Interviewer: What is the target, and where does the binder sit?

Designer: The target is the sporulation protein YqfC from Clostridia, or possibly one domain of it. A 76-residue minibinder lays its third and fourth helices against a patch of the target's strands. Every structure and binding effect here, however plausible, is computed rather than measured.

Interviewer: The target sequence is: MKKKKKHMLVKSVTDRLELPKDMMFGVPILTITGQNDLTVENYKGILEYREDKIRLSLKQGQVEICGTHLKIEYYTGEDMKISGQIDKLEYGR

The starting binder is: SFFEEFIAALENDTAEAREILERVLEYNPKNGTLIESMFTALDRLEKAESEEKYETYFGILEHFARDLGERIEAEQ

Structure prediction before any mutation:
């Protein structure tokens, strides 16, 4: 009972993922509001954190955010909010 | 391990954590970008005005410390 319930719980969490969320797992989503706010979903890690540059690893490759007065306001799990003056977003491998 | 030593220092006194980073930078210049990012996060941690901001920058430092520790171990 408990062993079977534990397996069902893990599957239940996965099965509750909504479409298109199932299609977006591992897919980074970047949302820019104006030039001052950037929300990143499904990033893998933080590679560099400078006032003029924040670089994040993604499932495939990386993204570099360039600007001034950049800071990470918060992050939870795989999501983060960046503020500052955003001048450039550049994808790389 | 570097990770355990750095986190213990960070919890005790940010000055101790900074001294560790300065020593690691001297002997690991190829990891300079990562270490400079840790200095940036450490500066923000020291200036944190709320528990929420403190926890955010502490978490960023944990992330970087884990990455740096793995890089140091890979070189051994």
């Amino acid at each position: 009972m408990k062993k079977k319930k534990k397996h069902m719980l893990v599957k239940s969490v996965t099965d509750r993922l909504e479409l298109p969320k199932d299609m977006m797992f591992g897919v980074p989503i970047l949302t820019i509001t104006g030039q001052n706010d950037l929300t990143v979903e499904n990033y893998k890690g933080i590679l560099e954190y400078r006032e003029d540059k924040i670089r994040l690893s993604l499932k495939q490759g990386q993204v570099e955010i360039c600007g001034t007065h950049l800071k990470i306001e918060y992050y939870t799990g795989e999501d983060m909010k960046i503020s500052g003056q955003i001048d450039k977003l550049e994808y790389g491998r | 391990s570097f990770f355990e030593e750095f986190i213990a220092a960070l919890e005790n006194d940010t000055a101790e954590a900074r001294e560790i980073l300065e020593r690691v930078l001297e002997y690991n210049p190829k990891n300079g970008t990562l270490i400079e990012s840790m200095f940036t996060a450490l500066d923000r941690l020291e200036k944190a005005e709320s528990e929420e901001k403190y926890e955010t920058y502490f978490g960023i430092l944990e992330h970087f410390a884990r990455d740096l520790g793995e890089r140091i171990e890979a070189e051994q």

Each trial is compared with the reference, the best design so far. What's the verdict on K to Q at binder position 53, a helix 4 residue with no steady target contact?

Designer: Favourable: predicted binding improves, and Q53 enters the reference. It only grazes target K71, while binder T40 gains contact with target R50 and binder H63 stops packing against target I46. Removing a positive charge near the target's lysine may ease repulsion.

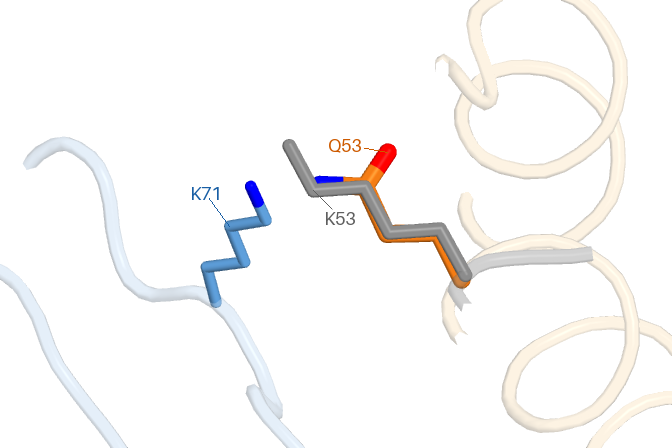
K to Q at position 53 beside target K71, with the old side chain gray, the new one orange and target residues blue. Only one of the repeated predictions is pictured each time, with dashes for its possible hydrogen bonds; the text goes by what most predictions agree on, which may be fewer bonds.

Interviewer: Binder S37, in helix 3, rests against target E48 and Y49 and hydrogen bonds to the Y49 backbone. Will S to F at position 37 let the binder engage more strongly?

Designer: No, far less strongly in the prediction, and no reliable bound arrangement emerges. Phenylalanine cannot make that hydrogen bond and is probably too bulky here.

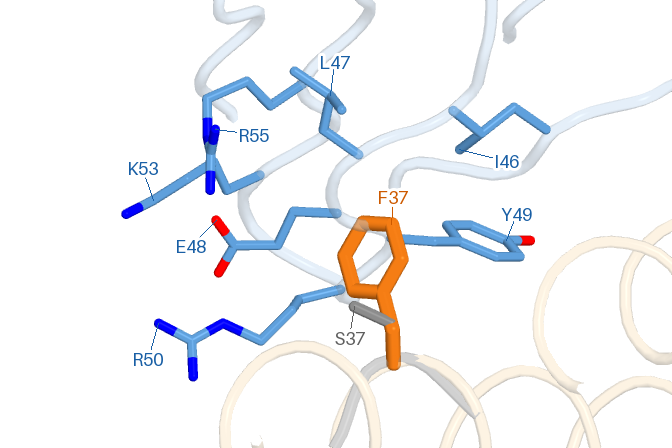
S to F at position 37, with target residues including E48 and Y49.

Interviewer: In helix 4, the backbone of binder G59 hydrogen bonds to target Y75. Is G to A at position 59 a gain or a loss?

Designer: A predicted gain, so it is carried forward. A59 packs against target Y75, and binder H63 now leans on target I46 and Y75, though some neighbouring contacts and the backbone hydrogen bonds to Y75 disappear. The methyl group may fill a small gap and steady the helix.

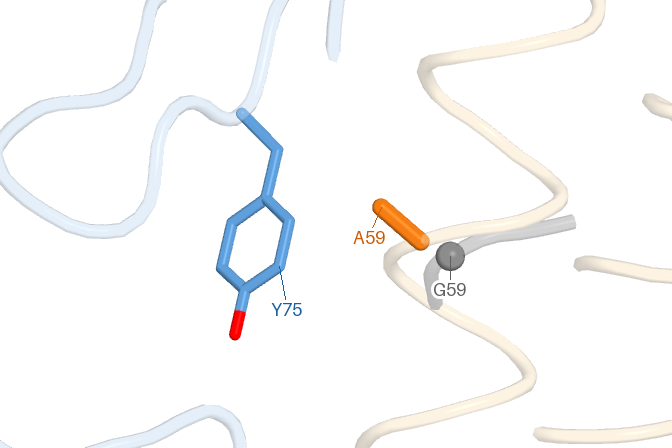
G to A at position 59, with target Y75.

Interviewer: Binder R44, in helix 3, forms a salt bridge with target E51, hydrogen bonds to the target's L70 backbone and lies against its like-charged K71. What's the likely effect of R to L at position 44?

Designer: Likely a large loss in computed binding, with no dependable placement on the target. Leucine gives up arginine's polar contacts, but that alone need not be the cause.

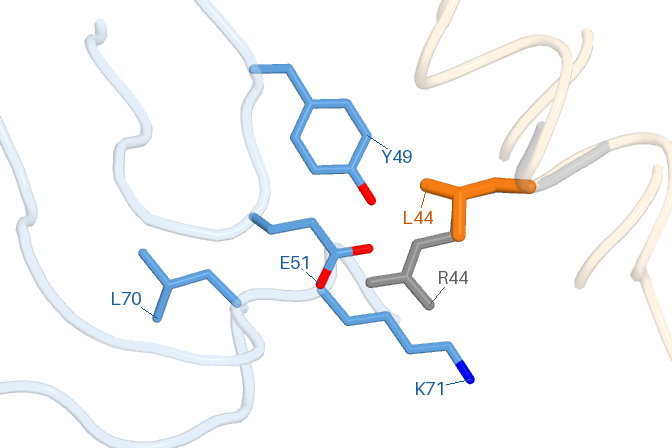
R to L at position 44, with target Y49, E51, L70 and K71.

Interviewer: Tell me if S to Y at position 37, replacing the serine against target E48 and Y49, compromises binding.

Designer: Yes, predicted binding is badly compromised, and the binder's placement becomes uncertain. Tyrosine has a hydroxyl too, but on the end of a large ring it presumably cannot stand in for serine's.

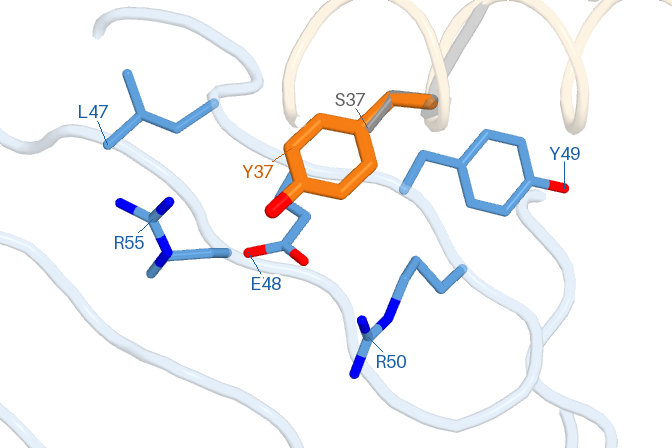
S to Y at position 37, with target residues including E48, Y49 and R55.

Interviewer: What's the verdict on S to Y at position 37, T to L at position 40 and R to F at position 44 together? In helix 3, S37 and T40 both hydrogen bond to the target's Y49 backbone, while R44 reaches target E51, L70 and K71.

Designer: Very unfavourable, with much weaker predicted binding and no convincing complex. Y37 causes a large loss by itself, so this trial says little about the other two substitutions.

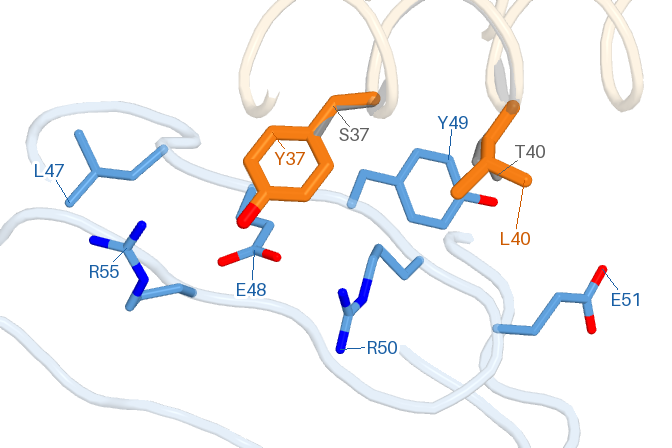
S to Y at position 37 and T to L at position 40, with target residues including E48, Y49 and R50.

Interviewer: Binder H63, in helix 4, touches target I46 and Y75 and hydrogen bonds to the I46 backbone. Will H to R at position 63 make the binder engage more strongly?

Designer: No, less strongly, as modelled. R63 hydrogen bonds to the backbone of target K44 instead, and the packing is lost. A compact ring seems to fit between I46 and Y75 better than a long, flexible chain.

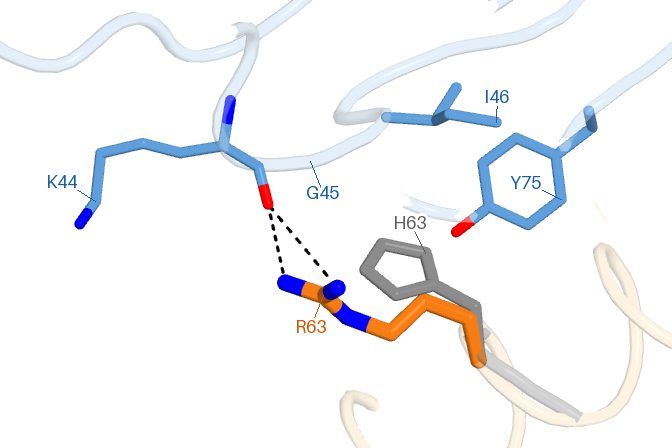
H to R at position 63, with target K44, G45, I46 and Y75.

Interviewer: Is R to F at position 44 on its own a gain or a loss? The arginine still contacts target E51, L70 and K71.

Designer: A gain in the prediction, and this becomes the reference. F44 lies against target Y49, E51 and K71, and binder I60 regains contact with Y49. The salt bridge is therefore dispensable. The ring probably supplies useful packing, and charge relief near K71 may help, but leucine also removes the charge, so shape seems to matter.

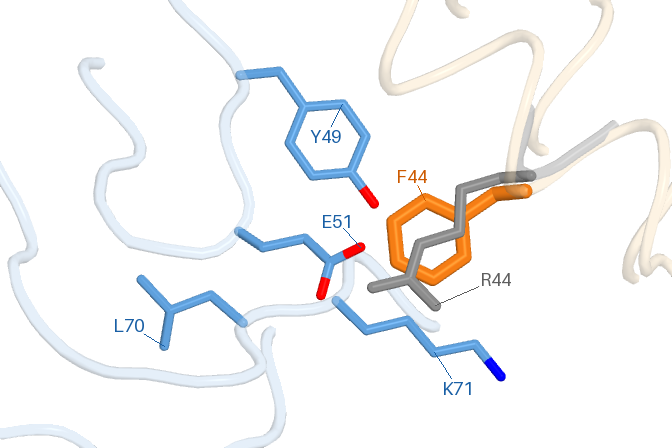
R to F at position 44, with target Y49, E51, L70 and K71.

Interviewer: What's the likely effect of G to S at position 69, a helix 4 residue without lasting target contact?

Designer: Likely no real change in computed binding, so the reference keeps glycine. The serine makes no steady contact either, which probably explains the indifference.

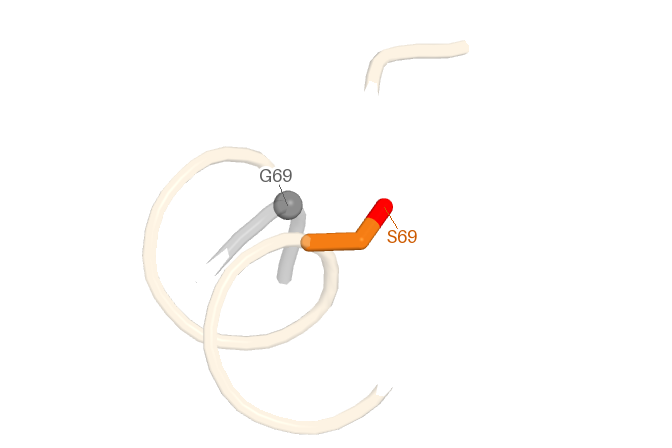
G to S at position 69, with no target residue close enough to be drawn.

Interviewer: Tell me if combining G to A at position 32, F to I at position 44 and E to F at position 52 compromises binding. F44 touches target Y49, E51 and K71, while G32 in helix 3 and E52 in helix 4 have no steady target partners.

Designer: It doesn't; it strengthens predicted binding, and all three are kept. A32 stays off the target, I44 touches target Y49, and F52 settles against target Y74. Binder Y57 now hydrogen bonds to Y49 and packs against both it and target I72, while binder T40 and I60 lose their packing against Y49. The added aromatic contacts may help, as may alanine's preference for helices, but no single substitution can be credited.

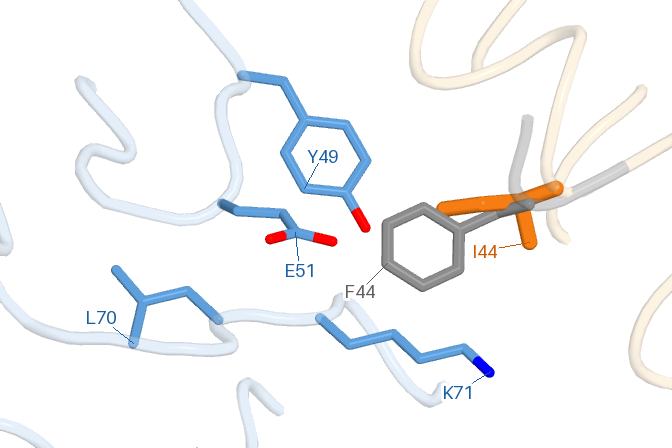
F to I at position 44, with target Y49, E51, L70 and K71.

Interviewer: Binder F64, in helix 4, sits against target I46 and Y49. What's the verdict on F to R at position 64?

Designer: Unfavourable, with far weaker modelled binding and no trustworthy bound structure. Arginine likely puts a charge where the target offers a mostly nonpolar surface.

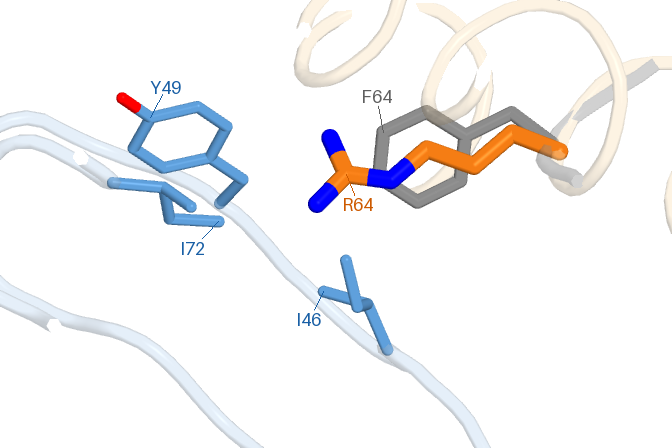
F to R at position 64, with target I46, Y49 and I72.

Interviewer: Will F to D at position 64, replacing that same ring against target I46 and Y49, let the binder engage more strongly?

Designer: No, it is predicted to engage far less strongly, without a clear placement. Aspartate is short and costly to bury. Both charges fare badly, which suggests a need for hydrophobic contact.

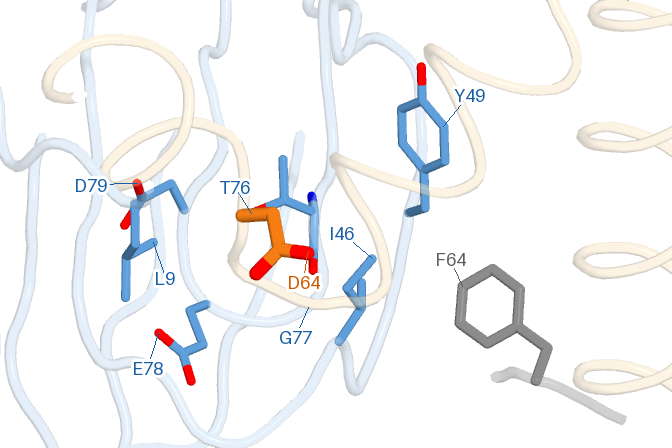
F to D at position 64, with target residues including I46 and Y49.

Interviewer: Is S to N at position 37 a gain or a loss? The serine retains its contacts with target E48 and Y49.

Designer: A large predicted loss, leaving the complex unresolved. Asparagine can hydrogen bond and is only modestly larger, so the position seems to demand serine's small size or its exact reach to the backbone.

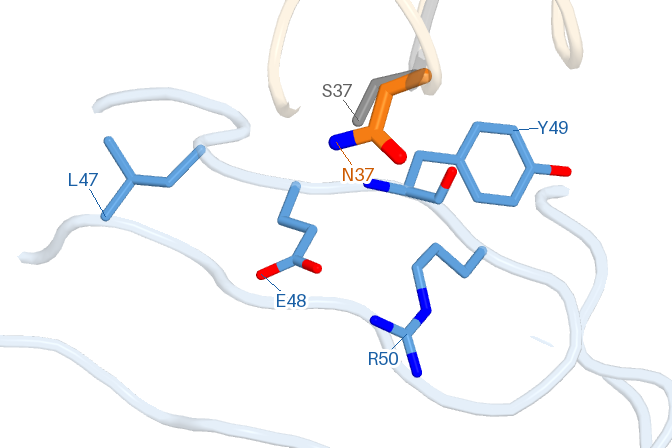
S to N at position 37, with target L47, E48, Y49 and R50.

Interviewer: What's the likely effect of F to Y at position 64, adding a hydroxyl to the ring against target I46 and Y49?

Designer: A large loss is expected, and the binder finds no reliable seat. The hydroxyl may lack room or a hydrogen bond partner. Keeping an aromatic ring is apparently not enough.

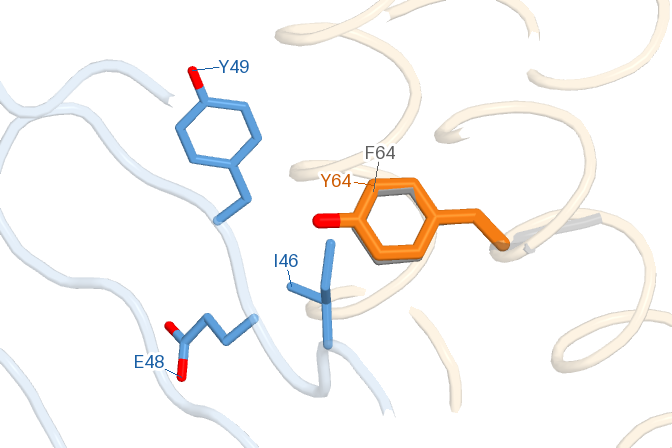
F to Y at position 64, with target I46, E48 and Y49.

Interviewer: Binder H63 now touches target G45, I46 and Y75 and keeps its hydrogen bond to the I46 backbone. Tell me if H to L at position 63 compromises binding.

Designer: Yes, severely in the prediction, with no credible bound arrangement. Leucine's side chain cannot hydrogen bond, whereas arginine, which loses less, still reaches the target backbone. That suggests a polar link matters here alongside shape.

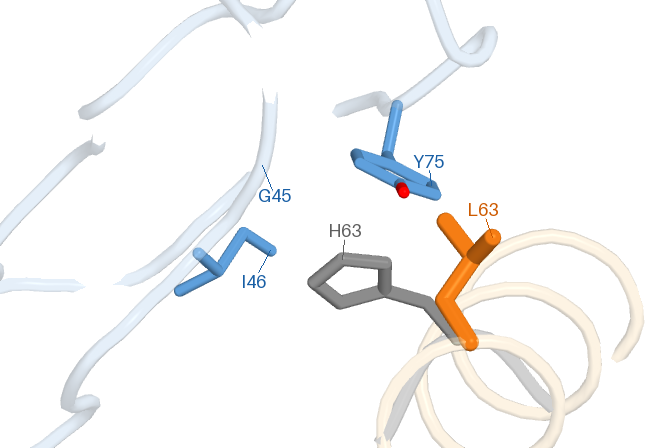
H to L at position 63, with target G45, I46 and Y75.

Interviewer: Binder I60, in helix 4, nestles against target I46, I72 and Y75. What's the verdict on I to V at position 60?

Designer: Unfavourable, with weaker predicted binding, so isoleucine stays. V60 touches the same residues, while binder T40 regains contact with target Y49 and binder H63 adds a hydrogen bond to target Y75. These contacts don't explain the loss, though the smaller valine may fill the space less well.

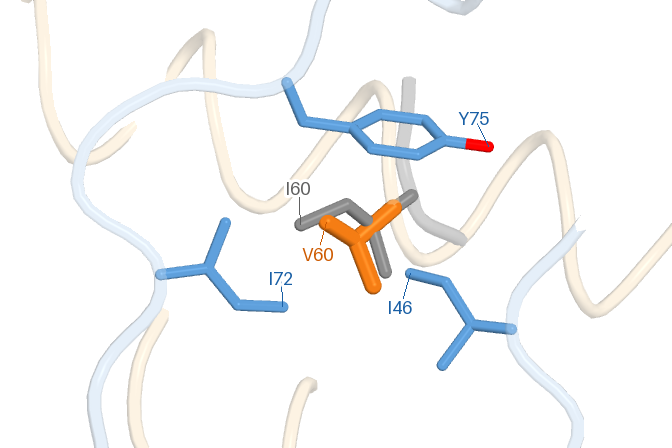
I to V at position 60, with target I46, I72 and Y75.

Interviewer: Which design is best overall?

Designer: The one carrying G to A at position 32, R to I at position 44, E to F at position 52, K to Q at position 53 and G to A at position 59. Its predicted binding is far better than the starting binder's, and its interface is modelled with confidence.

Its sequence is: SFFEEFIAALENDTAEAREILERVLEYNPKNATLIESMFTALDILEKAESEFQYETYFAILEHFARDLGERIEAEQ

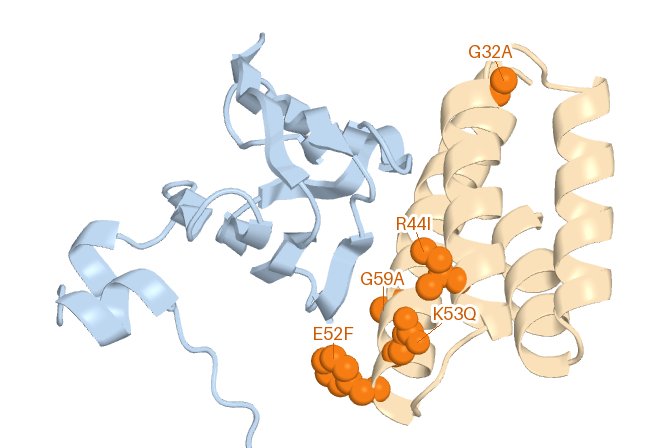
The whole final complex, with the target pale blue, the binder pale orange and side chains that differ from the start as orange spheres.

Interviewer: What does this target want from a binder?

Designer: The predictions favour close hydrophobic packing over target I46, Y49, I72, Y74 and Y75, together with hydrogen bonds to the strand backbone. On the binder, those bonds come from a small serine at 37, reaching Y49, a histidine at 63, reaching I46, and a tyrosine at 57, reaching I72, though alternatives at 57 are untested. For packing, they favour phenylalanine at 64, isoleucine over valine at 60 and alanine over glycine at 59.

Near target K71, they prefer neutral glutamine to lysine at 53, and phenylalanine to arginine at 44. Isoleucine also serves at 44, at least alongside alanine at 32 and a phenylalanine at 52 that reaches target Y74. They argue against larger side chains at 37, charge or a hydroxyl at 64, arginine or leucine at 63, and leucine at 44, where being hydrophobic is not sufficient.